The target was a DRBM (double-stranded RNA-binding motif) domain-containing protein from the fungus Armillaria, possibly a single domain of it.

Target sequence: MPSNRGTVELNNYLQSKGMLASLSWIESISGPRYGPTWTCICKIDGQVRGIGTGAQKHVARDVAASQALNTLIERHQ

The binder was a 114-residue nanobody, which started as: QVQLVESGGGLVQVGGSLRLSCVVSGSTFAGQLIGWYRQAPGKRREMVADIFNPAIIFYAGSVKGRFTISRDNAKKTSYLQMNNVKPEDTGVYYCRLLAGREYWGQGTQVTVSS

Predicted structure:
């Protein structure tokens, strides 16, 4: 069974640590008018912890969230 | 092996300028977030600036308008131009690379004197 992607896992982790309220997103679109790129940035406690790009917003968000989660897990080790 | 090496720290007078450099080796650099953080004695490390590309740059409110972050992808280097420095800018400045994992440099001391 495939796990849901980084956004769900990040939210679950932050909720388990009482940190969900510290999560915020910055989303923007750029590049050629025809075929633009989404950039999604994940901030936790005011610090950028993940950034992702893609043709679809949800893909960019999941990449950013996975990166953020990896940094949080490493810090608590 | 990823290494981040800061340089350019030192003593600077209030109102003066200083430029910090961070050279990254052992990792891809283009397309990764690079930033600068600082820590004064007895305080938590705080974000100063982060840059993804020229259109996506973040600054702490306390340094906006005075500091400029930049990067040279060919040299795998980030710069922090510190202008109009204030005593509260004193601290150890660390660069941070966000490249799947979080990587930190050893830090460079900046001391602002009157």

The site spanned strands bearing the target's hydrophobic Ile26, Ile41, Val48 and Ile51 alongside Gln47 and Arg49, and a more polar helical surface with Gln67, Thr71, Glu74 and Arg75. Numbering is sequential along each chain and follows no antibody scheme. Every structure and outcome here was computed, and none was measured in an experiment.

## Step 1: F58K+G100W

F58K+G100W was predicted to be harmless but brought no gain, so the starting design remained the current lead. In CDR2, Phe58 had rested on the target's Ile26, Ile41 and Val48, whereas lysine found no lasting partner. In CDR3, Gly100 had only grazed the target, while tryptophan reached its Met1, Pro2, Ser66 and Gln67 and hydrogen-bonded to Asn70. A gain in one loop may have offset a loss in the other.

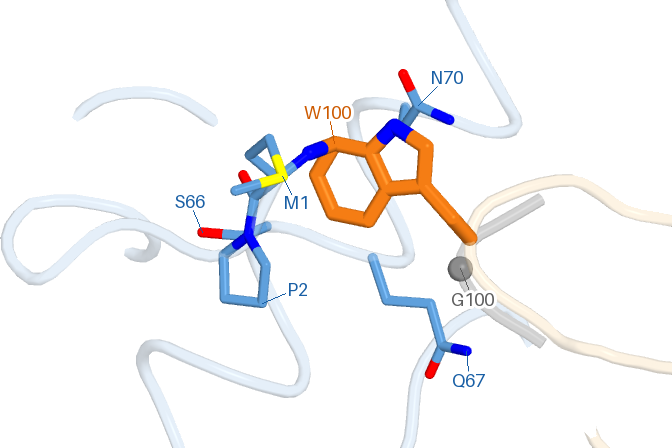
G100W near Met1, Pro2, Ser66, Gln67 and Asn70, with the old side chain gray, the new one orange and target residues blue. Throughout, dashed lines are the polar contacts of just the one model drawn; the text follows the consensus of the predictions, so the two can differ.

## Step 2: L33R+E102L

With L33R+E102L, predicted binding was far weaker. Leu33 in CDR1 had lain against the target's Val48, and Glu102 in CDR3 had formed salt bridges with its Arg49 and Arg75. The variant could not be placed reliably. Pressing a charged arginine onto a hydrophobic surface was a plausible cause, although the mutations were not separated.

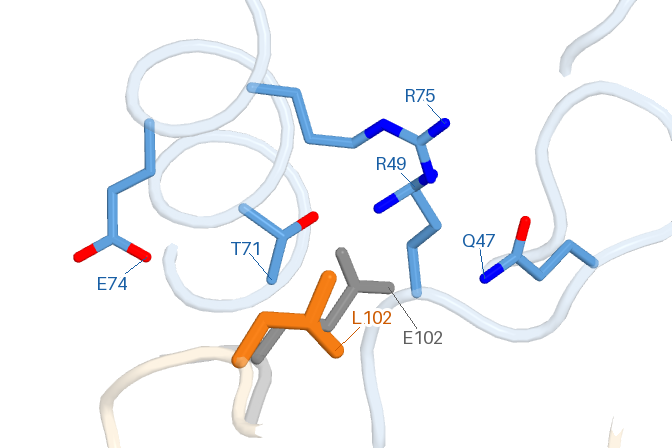
E102L overlaid on the earlier pose, near target Arg49, Thr71, Glu74 and Arg75.

## Step 3: L33R+R96K

L33R+R96K was predicted to be very harmful, and no dependable complex emerged. Besides again putting a charge beside the target's Val48, it replaced the binder's Arg96, which had hydrogen-bonded to that residue's backbone. Lysine keeps the charge but is shorter and lacks arginine's flat array of hydrogen-bond donors, so either mutation could have contributed.

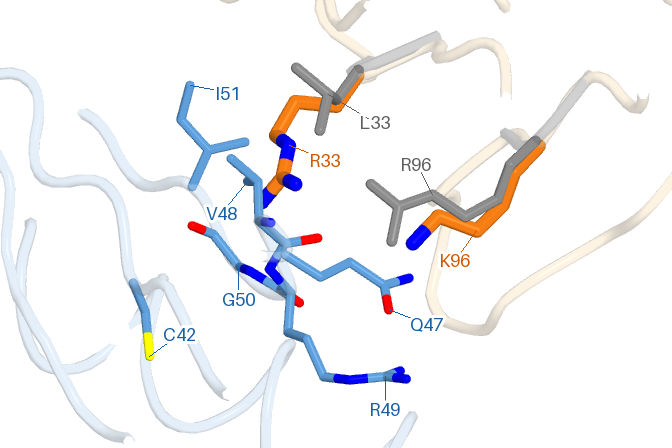
L33R+R96K overlaid on the earlier pose, beside target Gln47, Val48, Arg49 and Ile51.

## Step 4: L98Q

L98Q alone made predicted binding much weaker. Leu98 in CDR3 had nestled against the target's Val48, Arg49 and Gln67, bridging strand and helix. With glutamine, the binding orientation became uncertain. A polar amide of similar size probably could not replace leucine's nonpolar packing there.

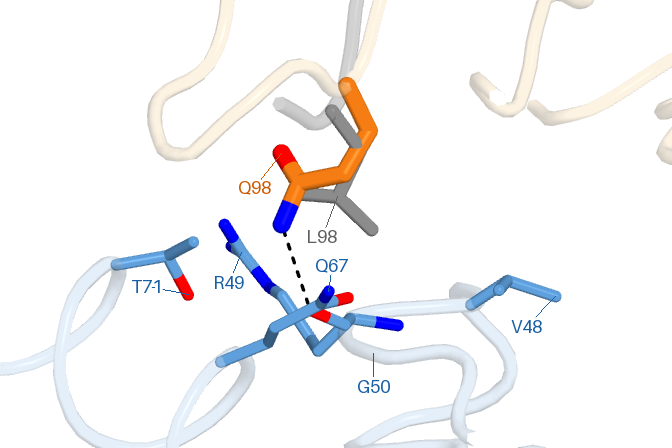
L98Q among target Val48, Arg49, Gly50, Gln67 and Thr71.

## Step 5: L33I+I56G

The pair L33I+I56G was predicted to be harmful. The binder's Leu33 had touched target Val48, and its Ile56 in CDR2 had touched target Ile41. Glycine removes the side chain and loosens the backbone, while isoleucine branches closer to the backbone than leucine. Either might have spoiled the fit, but there was no trustworthy pose to check.

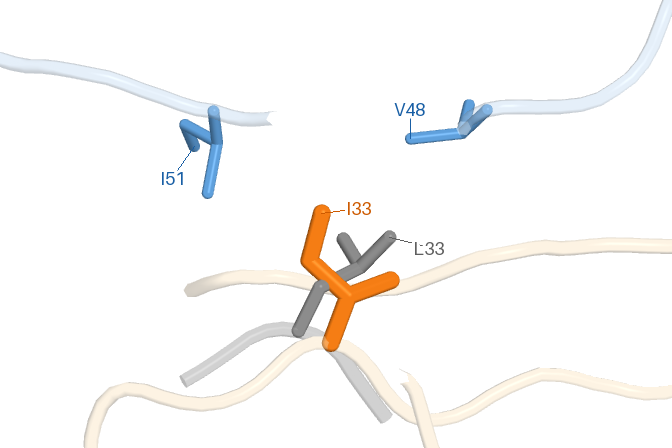
L33I beside target Val48 and Ile51.

## Step 6: D50V+R101K

Predicted binding was far weaker after D50V+R101K. Asp50 in CDR2 had only brushed the target's Val48, and Arg101 in CDR3 had made a salt bridge with its Glu74. Valine might have suited the first spot and lysine kept the charge at the second, yet the complex could not be modelled with confidence. The contacts did not explain so large a loss.

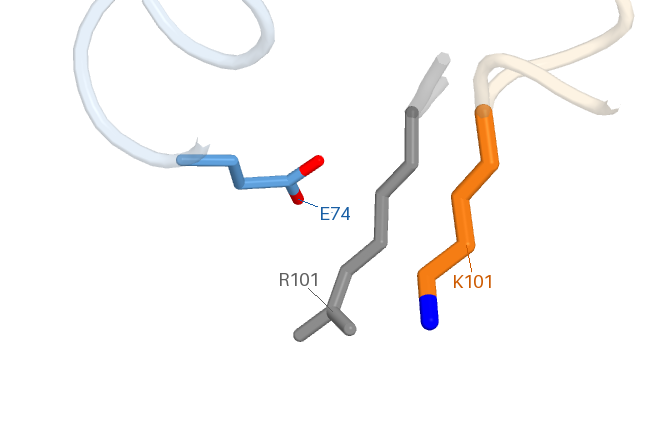
R101K next to target Glu74.

## Step 7: F52D+A99L

F52D+A99L was predicted to be strongly harmful and left the nanobody's placement unresolved. Phe52 in CDR2 had covered the target's Ile51, while Ala99 in CDR3 had scarcely reached its Gln67. A carboxylate is a poor partner for isoleucine, though the bulkier leucine could also have crowded the helix.

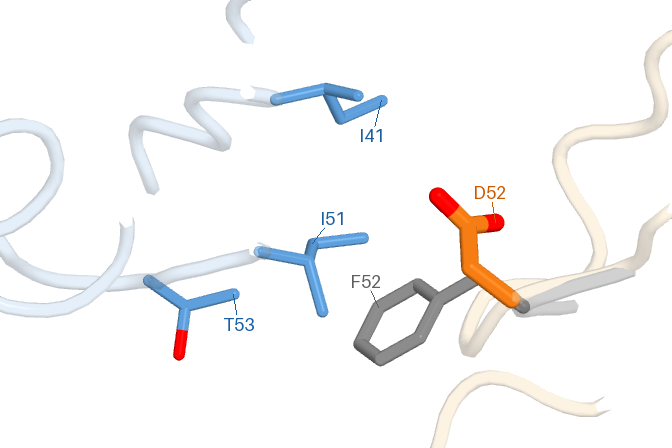
F52D overlaid on the earlier pose, near target Ile41, Ile51 and Thr53.

## Step 8: F52S+F58Y

F52S+F58Y gave much weaker predicted binding, with no reliable structure. Serine took away the ring that had covered the target's Ile51, and tyrosine added a hydroxyl near its Ile26, Ile41 and Val48. Together with step 7, this pointed toward a need for the binder's Phe52, without isolating it.

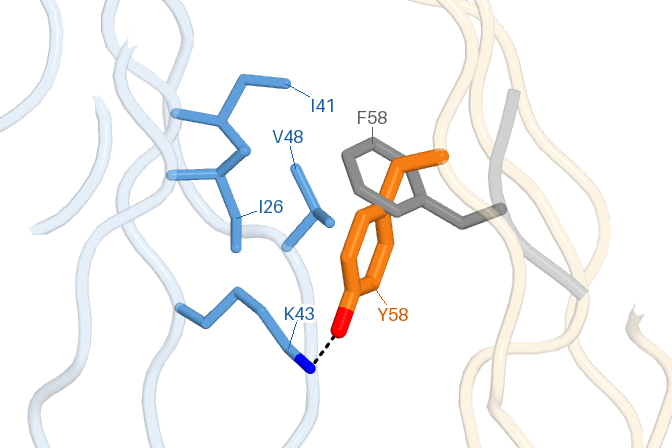
F58Y near target Ile26, Ile41, Lys43 and Val48.

## Step 9: L33V+L98D

The combination L33V+L98D was predicted to be severely harmful. Both binder leucines had leaned on the target's Val48, and without them no convincing arrangement was found. Valine has a shorter reach, and aspartate is costly to bury. The result fitted the preference for a nonpolar residue at position 98 suggested by step 4, despite the target's positive Arg49 nearby.

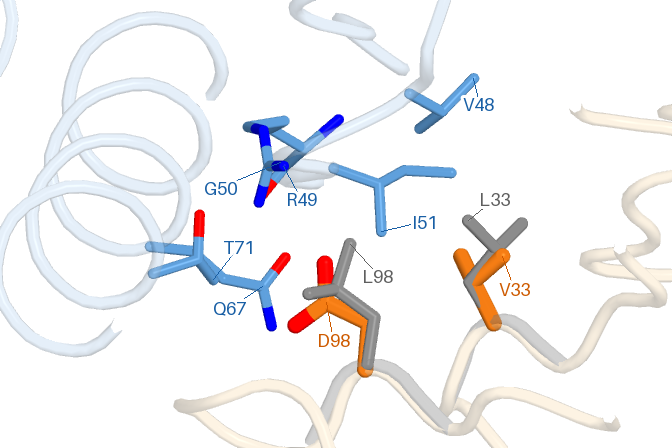
L33V+L98D overlaid on the earlier pose, with target Val48, Arg49, Ile51 and Gln67.

## Step 10: I34V+E102Q

I34V+E102Q left predicted binding about the same, and the starting design was still the current lead. Neither isoleucine nor valine at binder position 34 made steady contact with the target. Gln102 gave up the salt bridges to the target's Arg49 and Arg75, stayed against Thr71 and gained a backbone hydrogen bond with Glu74. The negative charge at position 102 therefore seemed dispensable.

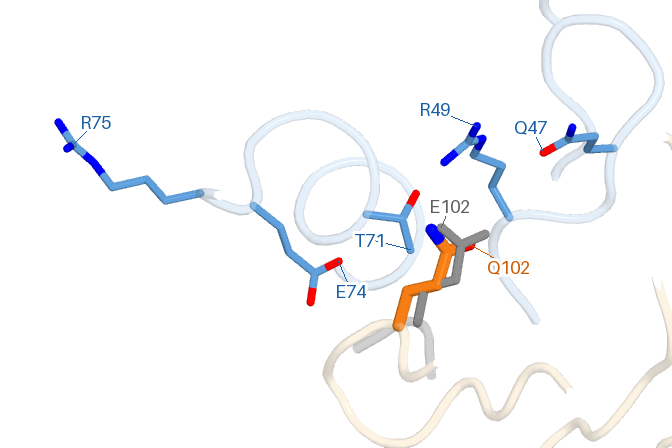
E102Q near target Arg49, Thr71, Glu74 and Arg75.

## Step 11: Q32A+G100K

Q32A+G100K was predicted to be helpful, and the variant became the current lead. Gln32 in CDR1 had skimmed the target's Gln67, alanine made no steady contact, and Lys100 met Gln67 only lightly. Elsewhere, the binder's Ala99 gained a backbone hydrogen bond to Gln67, while Glu102 lost its salt bridge to target Arg75. CDR3 may have settled differently, but the same shifts occurred in step 1 without a net benefit, so they did not fully explain the gain.

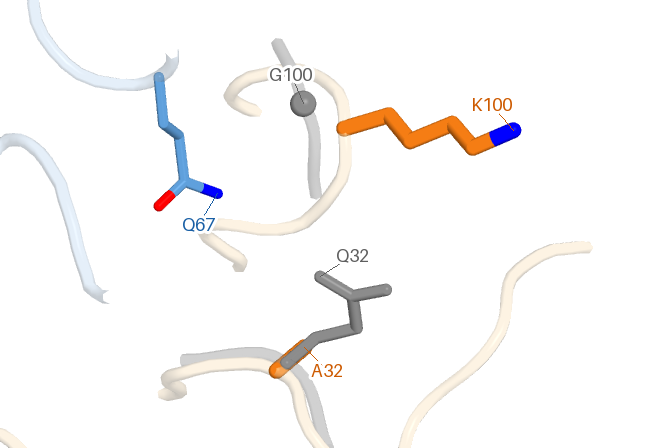
Q32A+G100K beside target Gln67.

## Step 12: L33I+F52I

Adding L33I+F52I made predicted binding far weaker than that of the new lead, and the pose was uncertain. The binder's Leu33 had contacted target Val48, and its Phe52 had contacted target Ile51 and Thr53. Both replacements were hydrophobic, which suggested that shape and reach also mattered on these strands.

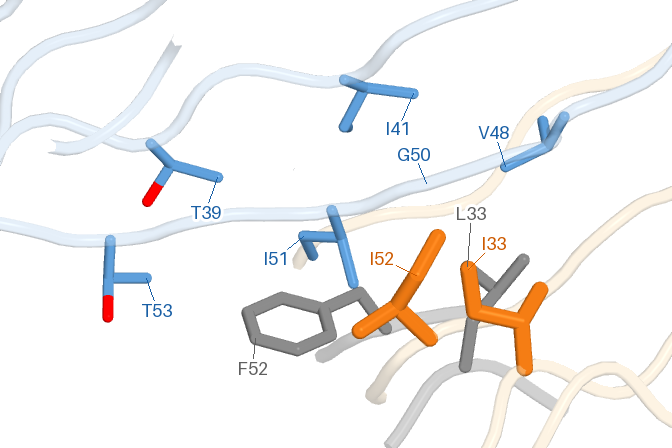
L33I+F52I near target Ile41, Val48, Ile51 and Thr53.

## Step 13: L33F+E102L

Predicted binding grew stronger with L33F+E102L, and both mutations were carried forward. Phe33 kept the contact with the target's Val48 and extended to Ile51. Leu102 traded a salt bridge with target Arg49 for packing against Arg49 and Thr71, plausibly using their nonpolar carbons. The binder's Tyr37 lost its hydrogen bond to target Gln47. Since E102L was accommodated here, L33R became the likelier cause of the loss in step 2.

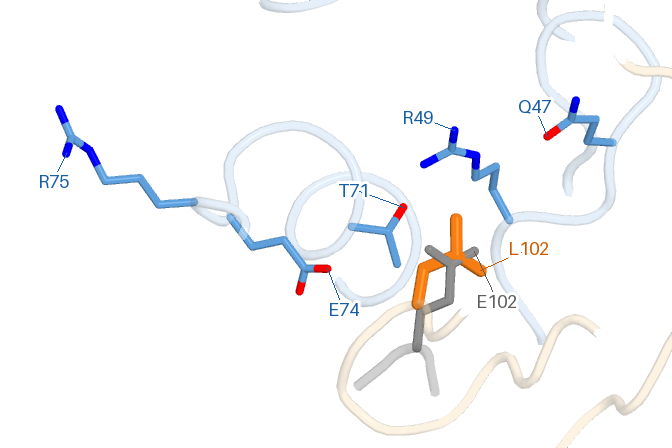
E102L beside target Gln47, Arg49, Thr71, Glu74 and Arg75.

## Step 14: F58V

F58V on its own was predicted to be helpful and joined the current lead. Valine retained the target's Ile26 and Val48 but let go of Ile41 and Lys43. In the binder's framework, Tyr37 gained a hydrogen bond to the backbone of target Val48, and Arg45 a backbone hydrogen bond with target Gln47. Binder Asp50 also came to rest on Val48. The smaller side chain may have let this face sit closer to the strand.

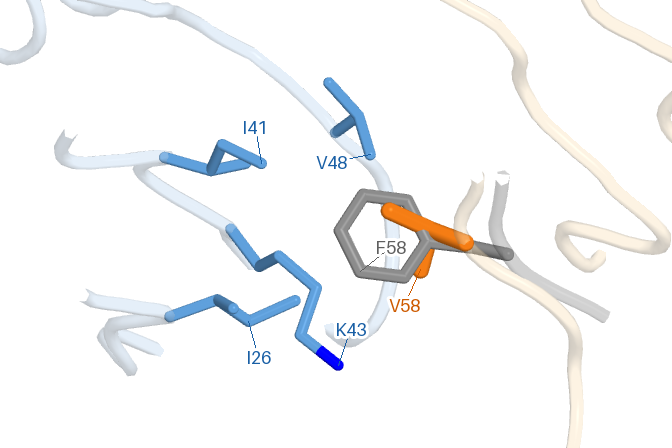
F58V near target Ile26, Ile41, Lys43 and Val48.

## Step 15: F33L

The reversion F33L was predicted to be harmful, so phenylalanine stayed. In the current lead its ring spanned the target's Ile41, Val48 and Ile51, whereas leucine reached only Val48. The binder's Leu98 also lost touch with Val48. This single mutation isolated a benefit of Phe33, probably its broader coverage of the hydrophobic patch.

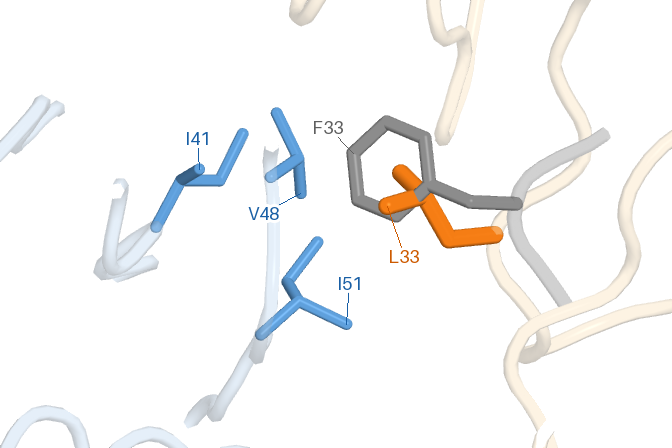
F33L against target Ile41, Val48 and Ile51.

## Step 16: F33L+R96A

With F33L+R96A, predicted binding was much weaker, and no credible pose remained. Alanine could not supply the side-chain hydrogen bond from the binder's Arg96 to the backbone of target Val48. The loss exceeded that of F33L alone, suggesting that Arg96 was valuable even close to the like-charged target Arg49.

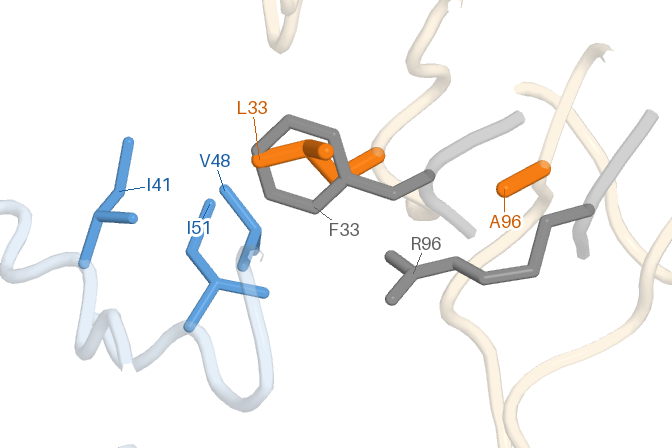
F33L+R96A with target Ile41, Val48 and Ile51.

## The final design

The best design came from step 14 and carried Q32A+L33F+F58V+G100K+E102L. Its predicted binding was far stronger than the starting design's, and its interface was modelled with confidence.

Final sequence: QVQLVESGGGLVQVGGSLRLSCVVSGSTFAGAFIGWYRQAPGKRREMVADIFNPAIIVYAGSVKGRFTISRDNAKKTSYLQMNNVKPEDTGVYYCRLLAKRLYWGQGTQVTVSS

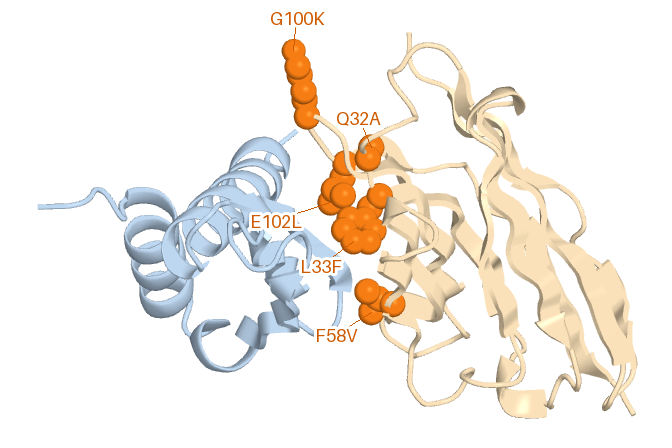
The whole final complex, with the target pale blue, the binder pale orange and side chains that differ from the start as orange spheres.

## What this target wants

The predictions favored well-fitted hydrophobic cover over the target's strands: the binder's Phe33 across Ile41, Val48 and Ile51, a compact Val58 against Ile26 and Val48, and Leu98 between strand and helix. Phe52 and Ile56, both on target Ile51, seemed worth keeping, though they were changed only in pairs.

Around that core, the favored design made hydrogen bonds from Arg96 and Tyr37 to the backbone of target Val48, and from Ala99 to target Gln67, with a salt bridge from framework Arg44 to target Asp45. Binder position 102 needed no charge and accepted leucine, while Ala32 and Lys100 were favored as a pair.

The predictions argued most directly against making binder position 98 polar, shrinking Phe33 or removing the Arg96 side chain. Less directly, they disfavored arginine or a beta-branched residue at position 33 and the loss of the aromatic ring at position 52.